# Swapping side chains on a nanobody against an HK97 gp10 family phage protein

The target is an HK97 gp10 family phage protein from Archaea, possibly a single domain of it.

Target sequence: MYNWEDRVFRYGRGKIMISAETFRDAYRIIKESARNGNYIYYSEVMDKLKRLGHRKINRGTIGGIVGEVSIMVANSTNPSVYPSAIVVKKNSIEPGKGFWGLDRGTNPPSMVPPDKRREALSEYQETVFSRVDEW

Starting nanobody, numbered sequentially rather than by an antibody scheme: QVQLQESGGGLVQPGGSLRLSCAASGDISSFRSMGWYRQSPGKQRELVATILRNGRRVHVYSVKGRFTISRENAKNAWYLQMNSLKPEDTGVYYCHALDRDYERSWGQGTQVTVSS

A model of the two together, with the target as the first chain:
């Protein structure tokens, strides 16, 4: 079980607080998709979080939300698992650019050179699915 | 270490079908996943489809509805049925397995060419 905490993100000129419950529910949404063998779109994660009553869910915040899920899981798994690898842009297998900024865990995406990212992404995604019972 | 051998590649016209087979040298029942990657000309190797230990299948969006992965544990084999092939499916297809210890095994690759 993970100890989710409220986080404050910088957004434009202001700050936005995202609740621990939002991260927990994002984690649950991504894990359920992984258990079913499915990639999930950012828009689908946003829609599900909104239906659960979470606020401040938009294109400006969703990257930080799913990134925080990956940070928590990567810090608690060895070798690290990055669940946000399966949260992808519409009609694509590509996560947003923020995925490549993740710098926690044993094999962080931030250390992957740009010219190796596509093959590395496939391996990150495969481990999310194949190790779903471990994270 | 388990050895993997692909078969079934070849040249096919757009809209055609191919069935790839992967034979493993040992028991696959304990594998965490087994599947297929491909490498298109000028591109990096990427996941195409995989079967998880629990039997769930993963297909990337570009092949969903056209490709179907399956396995036969009794034969230590898995397959990729490729229908409605497109020129962009051209590449070398590698079978791939992740064993119980998270060690990856790769086949040698089989060429698939979709061209008129």
């Amino acid at each position: 079980m993970y100890n989710w905490e409220d986080r404050v993100f910088r957004y434009g000129r202001g700050k936005i607080m995202i609740s621990a419950e939002t991260f927990r529910d994002a984690y649950r949404i991504i894990k359920e998709s992984a258990r079913n063998g499915n990639y999930i779109y950012y828009s689908e994660v946003m829609d599900k979080l909104k239906r659960l009553g979470h606020r401040k869910i938009n294109r400006g915040t969703i990257g930080g939300i799913v990134g925080e899920v990956s940070i928590m899981v990567a810090n608690s798994t060895n070798p690290s698992v990055y669940p946000s690898a399966i949260v992808v842009k519409k009609n694509s297998i590509e996560p947003g650019k923020g995925f490549w900024g993740l710098d926690r865990g044993t094999n962080p995406p931030s250390m992957v050179p740009p010219d190796k990212r596509r093959e590395a992404l496939s391996e990150y995604q495969e481990t999310v699915f194949s190790r779903v019972d471990e994270w | 270490q388990v050895q993997l051998q692909e078969s079934g590649g070849g040249l096919v016209q757009p809209g055609g079908s191919l069935r790839l087979s992967c034979a493993a040298s040992g028991d696959i029942s304990s594998f965490r996943s087994m599947g297929w990657y491909r490498q298109s000309p000028g591109k990096q190797r990427e996941l195409v489809a995989t079967i998880l230990r629990n039997g769930r299948r993963v297909h990337v969006y570009s092949v969903k509805g056209r490709f179907t992965i399956s396995r036969e544990n009794a034969k230590n084999a898995w397959y990729l049925q490729m229908n409605s092939l497109k020129p962009e499916d051209t590449g070398v297809y590698y079978c791939h397995a992740l064993d119980r210890d998270y060690e990856r095994s790769w086949g040698q690759g089989t060429q698939v060419t979709v061209s008129s």

All structures and binding effects here are computed rather than measured, so they may be mistaken.

## Leucine 98 to asparagine

Introducing asparagine in place of leucine 98 is predicted to lower binding sharply. This CDR3 leucine only grazes the target's Glu126 and Ser130, yet with asparagine the nanobody has no reliable placement. Such light contact does not explain the loss. The starting nanobody remains the template, the best design so far and the base for the next swap.

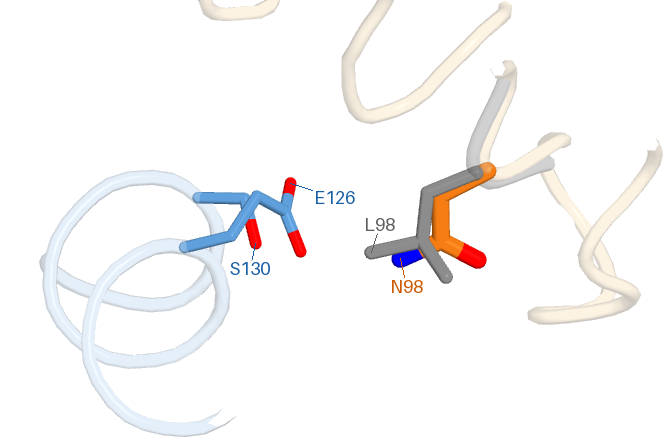
Leucine 98 to asparagine, overlaid on the template's pose, with the old side chain gray, the new one orange and target residues Glu126 and Ser130 blue. Throughout, dashed lines are the polar contacts of just the one model drawn; some don't hold up in repeat predictions, and the text doesn't count them.

## Valine 58 to isoleucine

The valine 58 to isoleucine mutant shows greatly diminished predicted binding. In the template, this CDR2 valine rests against the target's Gly37 and Phe129. Isoleucine adds just one carbon but yields no convincing complex, suggesting a closely fitted spot.

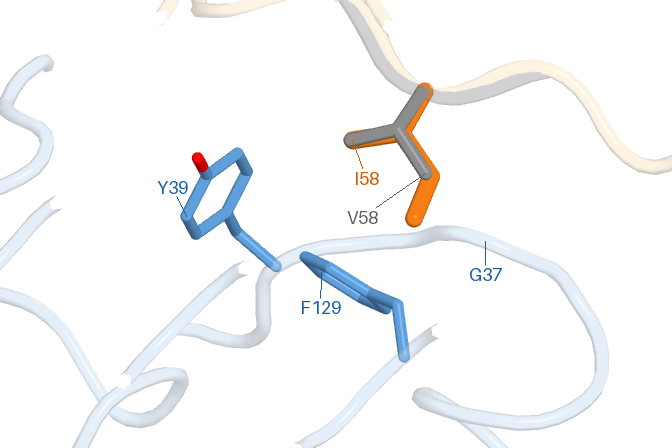
Valine 58 to isoleucine, overlaid on the template's pose beside target Gly37, Tyr39 and Phe129.

## Valine 58 to leucine

If valine 58 becomes leucine, affinity is expected to fall far below the template's. Leucine is also hydrophobic, but it is longer and branches farther from the backbone. No dependable arrangement replaces valine's fit against the target's Gly37 and Phe129, so greasiness alone seems insufficient.

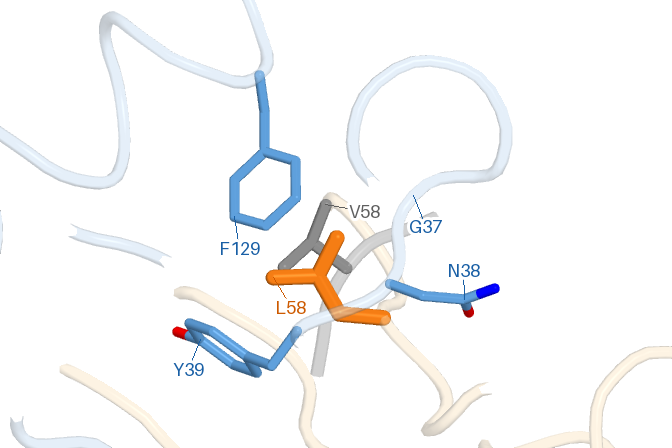
Valine 58 to leucine, with target Gly37, Asn38, Tyr39 and Phe129.

## Arginine 53 to lysine and arginine 56 to lysine

Swapping arginines 53 and 56 to lysine leaves the modelled hold much tighter than the template's. Both sit in CDR2 and keep their positive charge. Position 53 has no lasting target contact before or after, and Lys56 leans on the target's Asn36 just as arginine did. The contacts do not explain the gain, and neither swap can be credited alone. This design becomes the template.

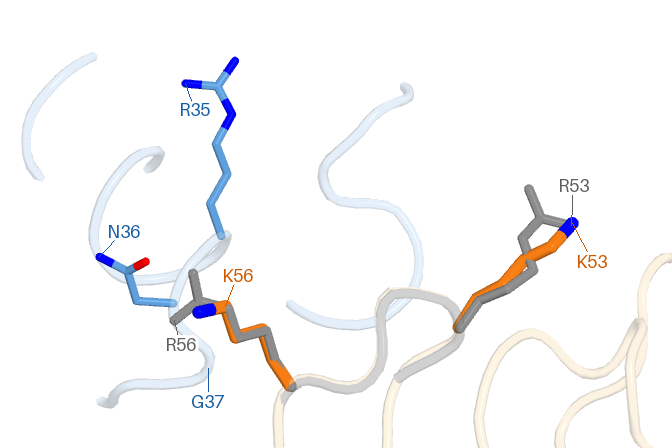
Arginines 53 and 56 to lysine, with target Arg35, Asn36 and Gly37.

## Leucine 52 to tyrosine

Introducing tyrosine for leucine 52 is predicted to weaken binding greatly. The template's leucine, in CDR2, lies against Phe129 and Ser130 on a target helix. With tyrosine, the binding position becomes uncertain, perhaps because a large, flat ring cannot reproduce leucine's fit.

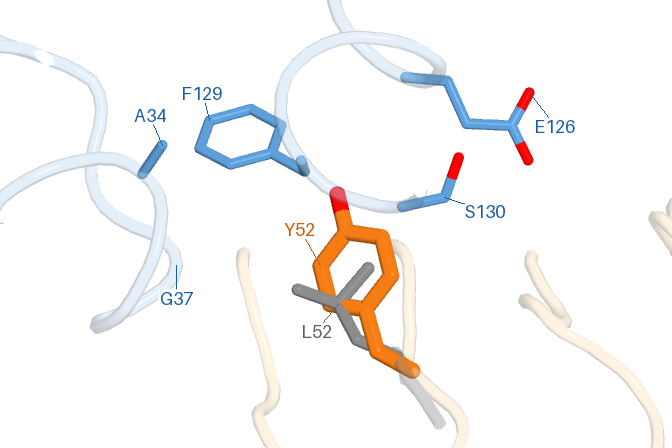
Leucine 52 to tyrosine, overlaid on the template's pose near target Glu126, Phe129 and Ser130.

## Valine 58 to isoleucine, alongside the lysines

With valine 58 changed to isoleucine in the lysine-bearing template, computed binding is again much diminished. This time there is a complex to inspect. Valine touches the target's Gly37, Tyr39 and Phe129, whereas isoleucine loses Tyr39.

Elsewhere, the binder's Gln44 gains a hydrogen bond to the backbone of target Arg117, while its Thr50 and Lys56 settle against target Glu126 and Arg35, respectively. The extra carbon may nudge the nanobody into a poorer overall fit despite these additions.

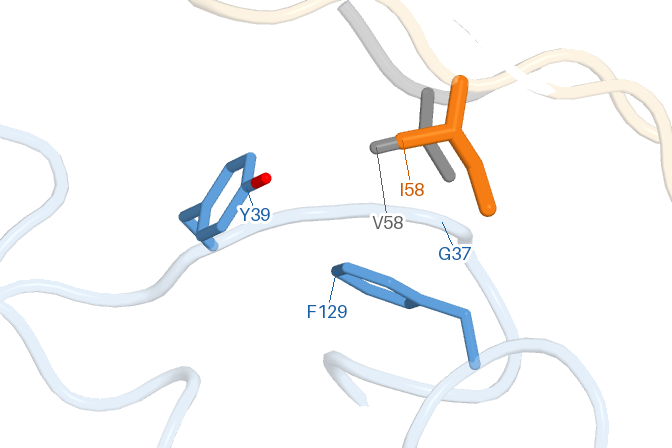
Valine 58 to isoleucine, with target Gly37, Tyr39 and Phe129.

## Leucine 52 to proline

If leucine 52 becomes proline, affinity is expected to drop steeply. The template's packing against target Phe129 and Ser130 gives way to an unresolved interface. Proline has less reach and constrains the backbone, and either property could disturb CDR2.

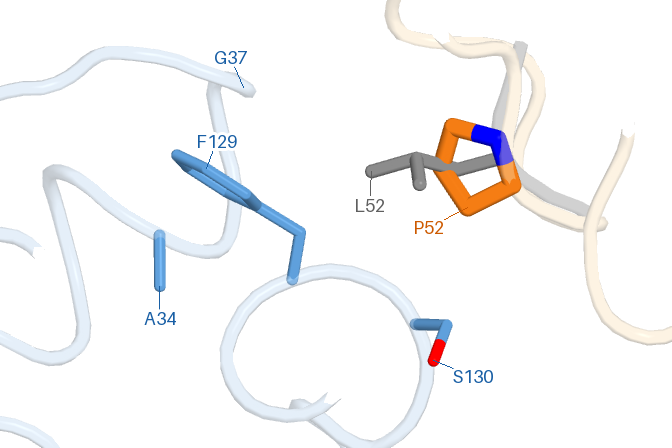
Leucine 52 to proline, overlaid on the template's pose near target Ala34, Gly37, Phe129 and Ser130.

## Valine 58 to alanine

Valine 58 to alanine leaves the predicted grip far looser than the template's, with no settled binding position. Alanine is probably too small to cover the target's Gly37, Tyr39 and Phe129. Since larger side chains also fare badly, this patch appears to select for valine's size and shape.

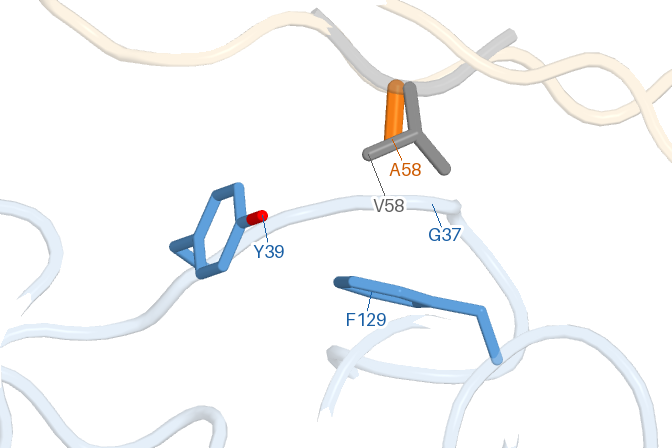
Valine 58 to alanine, overlaid on the template's pose beside target Gly37, Tyr39 and Phe129.

## Serine 33 to histidine and threonine 50 to isoleucine

Introducing histidine for serine 33 and isoleucine for threonine 50 is predicted to cut binding severely. In the template, Ser33 in CDR1 hydrogen bonds to the target's Glu126, which Thr50 in CDR2 just brushes. The new design cannot be placed reliably. Replacing small hydroxyl side chains with bulkier ones may crowd the glutamate, though either swap could be responsible.

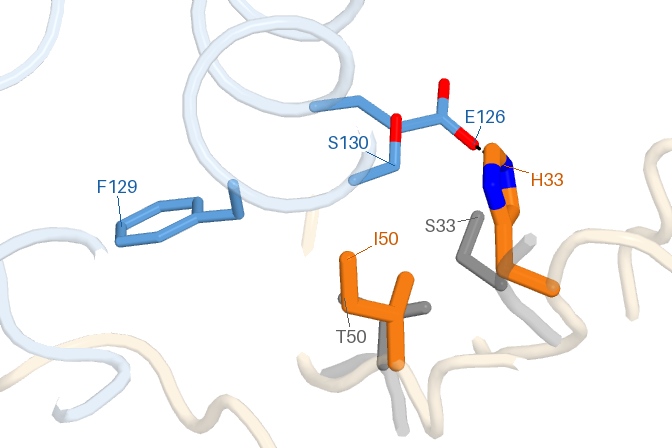
Serine 33 to histidine and threonine 50 to isoleucine, with target Glu126, Phe129 and Ser130.

## Arginine 32 to tyrosine and arginine 104 to proline

The mutant combining arginine 32 to tyrosine with arginine 104 to proline has far weaker modelled binding. The template's Arg32, in CDR1, forms a salt bridge with target Glu134. Its Arg104, in CDR3, forms another with target Glu126 and lies against Glu123. The swaps remove both positive charges facing this acidic helix, a plausible reason that no clear complex emerges, but their effects cannot be separated.

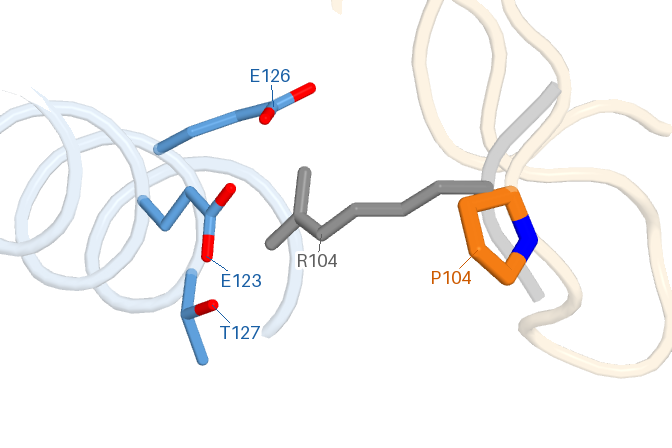
Arginine 104 to proline, overlaid on the template's pose near target Glu123, Glu126 and Thr127.

## Leucine 52 to glycine

If leucine 52 becomes glycine, expected affinity decreases dramatically and the nanobody's placement is in doubt. Glycine offers no side chain to the target's Phe129 and Ser130, and it may also make the loop floppier than in the template.

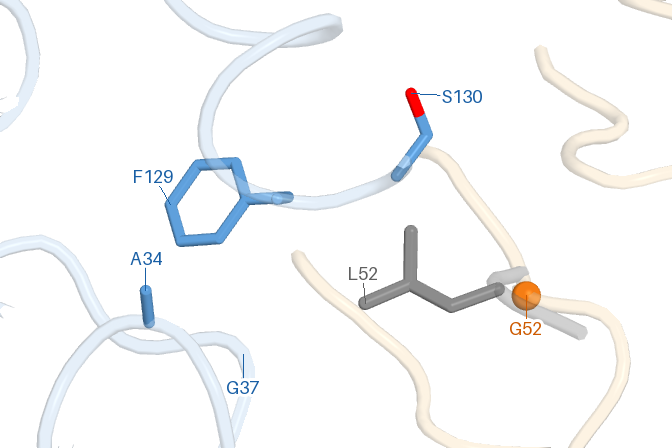
Leucine 52 to glycine, overlaid on the template's pose near target Ala34, Gly37, Phe129 and Ser130.

## Arginine 100 to glutamate

Arginine 100 to glutamate leaves the computed hold tighter than the template's. The swap reverses a charge in CDR3, but neither side chain touches the target consistently, so direct contacts offer no explanation. Loop shape or longer-range electrostatics might contribute. Glu100 joins the two lysines in the template.

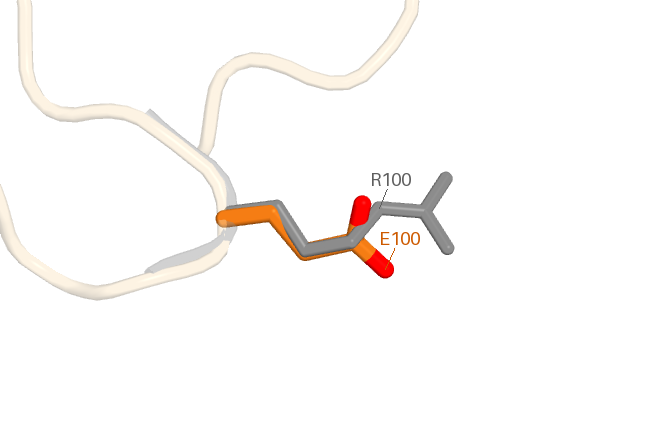
Arginine 100 to glutamate, with no target residue near enough to draw.

## Leucine 52 to tyrosine and histidine 96 to asparagine

Introducing tyrosine for leucine 52 and asparagine for histidine 96 is predicted to lower binding drastically. The template's Leu52 meets target Phe129 and Ser130, while His96 in CDR3 skims target Glu126. After the swaps, no trustworthy interface remains. Tyrosine alone was already damaging in an earlier template, and asparagine evidently does not rescue it.

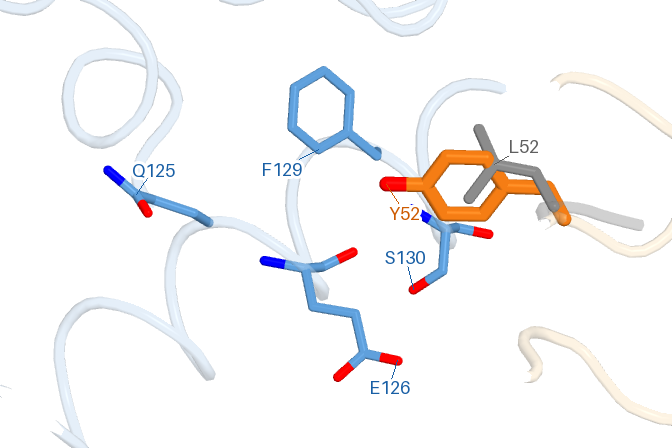
Leucine 52 to tyrosine, overlaid on the template's pose near target Gln125, Glu126, Phe129 and Ser130.

## Tyrosine 102 to glutamate

The tyrosine 102 to glutamate mutant shows diminished predicted binding. The template's CDR3 tyrosine hydrogen bonds to the target's Arg131 and Glu134 and rests against that arginine. Glutamate keeps the packing but lacks the hydrogen bonds, and it puts a negative charge near Glu134. Repulsion is a likely cause of the decline. The binder's Lys56 also loses contact with target Asn36.

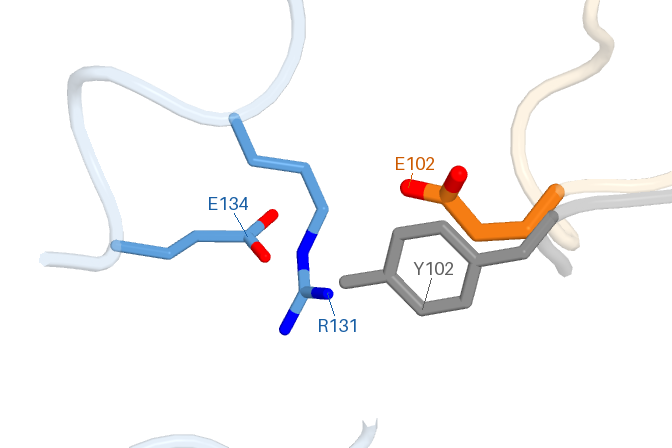
Tyrosine 102 to glutamate, with target Arg131 and Glu134.

## Leucine 52 to glutamine

If leucine 52 becomes glutamine, affinity is expected to fall far below the template's, and no well-defined complex appears. Glutamine is roughly leucine's size but polar, which suggests that the target surface at Phe129 and Ser130 needs hydrophobic character as well as a matching shape.

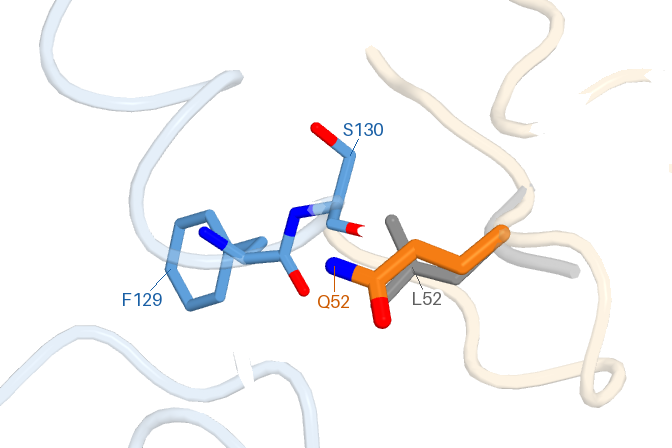
Leucine 52 to glutamine, overlaid on the template's pose beside target Phe129 and Ser130.

## Tyrosine 102 to serine

Tyrosine 102 to serine leaves the predicted grip tighter than the template's. Serine gives up the hydrogen bonds to target Arg131 and Glu134 and scarcely reaches the arginine. Those bonds therefore seem dispensable, supporting the idea that glutamate's problem here is its charge.

Elsewhere, the binder's Tyr37 gains packing against target Glu126, and its Glu46 against target Arg118. A small, neutral residue may let the nanobody seat better, even though its Arg32 now approaches the target's similarly charged Arg131. Ser102 is carried into the template.

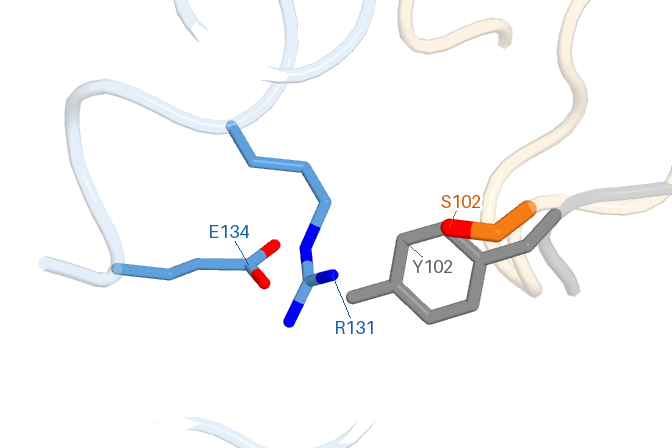
Tyrosine 102 to serine, with target Arg131 and Glu134.

## Arginine 32 to isoleucine

Introducing isoleucine for arginine 32 is predicted to reduce binding heavily. The template's arginine lies against target Arg131 and forms a salt bridge with Glu134. Isoleucine removes the like-charge pairing but cannot make the bridge, and the design finds no reliable position. The attraction probably outweighs the repulsion, and Arg32 stays.

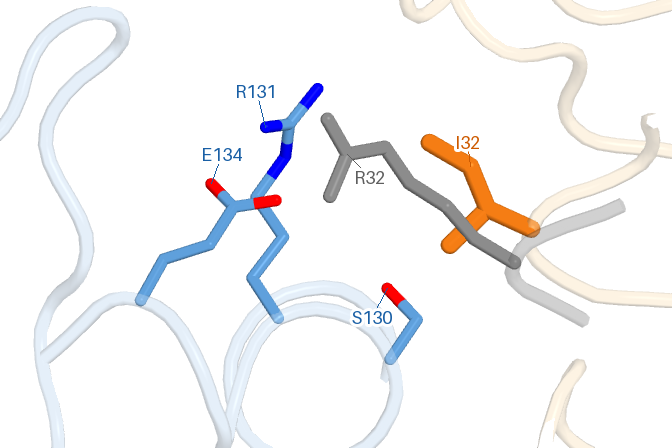
Arginine 32 to isoleucine, with target Ser130, Arg131 and Glu134.

## The design with Lys53, Lys56, Glu100 and Ser102

The best design overall combines arginines 53 and 56 to lysine, arginine 100 to glutamate and tyrosine 102 to serine. Its interface is modelled with confidence, and its predicted binding is far better than the starting nanobody's.

Final sequence: QVQLQESGGGLVQPGGSLRLSCAASGDISSFRSMGWYRQSPGKQRELVATILKNGKRVHVYSVKGRFTISRENAKNAWYLQMNSLKPEDTGVYYCHALDEDSERSWGQGTQVTVSS

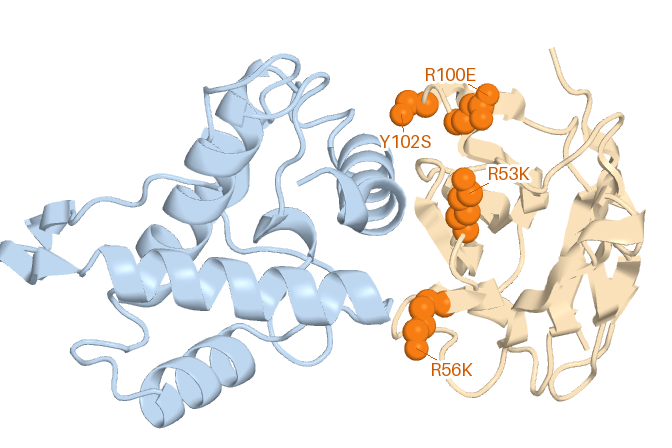
The final complex, with the target pale blue, the binder pale orange and side chains changed from the start as orange spheres.

## What this target wants

The predictions favor closely fitted hydrophobic side chains around the target's Phe129: leucine at binder position 52 and valine at 58. Along the acidic helix, they favor positive charges and hydrogen bond donors. The binder's Arg32 pairs with target Glu134, while its Ser33, Tyr37, His96 and Arg104 converge on target Glu126. Among these polar residues, only Arg32 is tested alone.

The framework also carries the modelled interface, although it goes untested. The binder's Gln44 hydrogen bonds to the target backbone, its Arg45 and Glu46 pair with target Glu119 and Arg118, and its Val60 and Tyr61 cover target Tyr39.

The predicted gains come at the margins, from lysines at binder positions 53 and 56 together, glutamate at 100 and a small, neutral serine at 102. The predictions argue against resizing Leu52 or Val58, making position 52 polar, removing the charge of Arg32, replacing Leu98 with asparagine, or placing an acid at 102 beside the target's Glu134.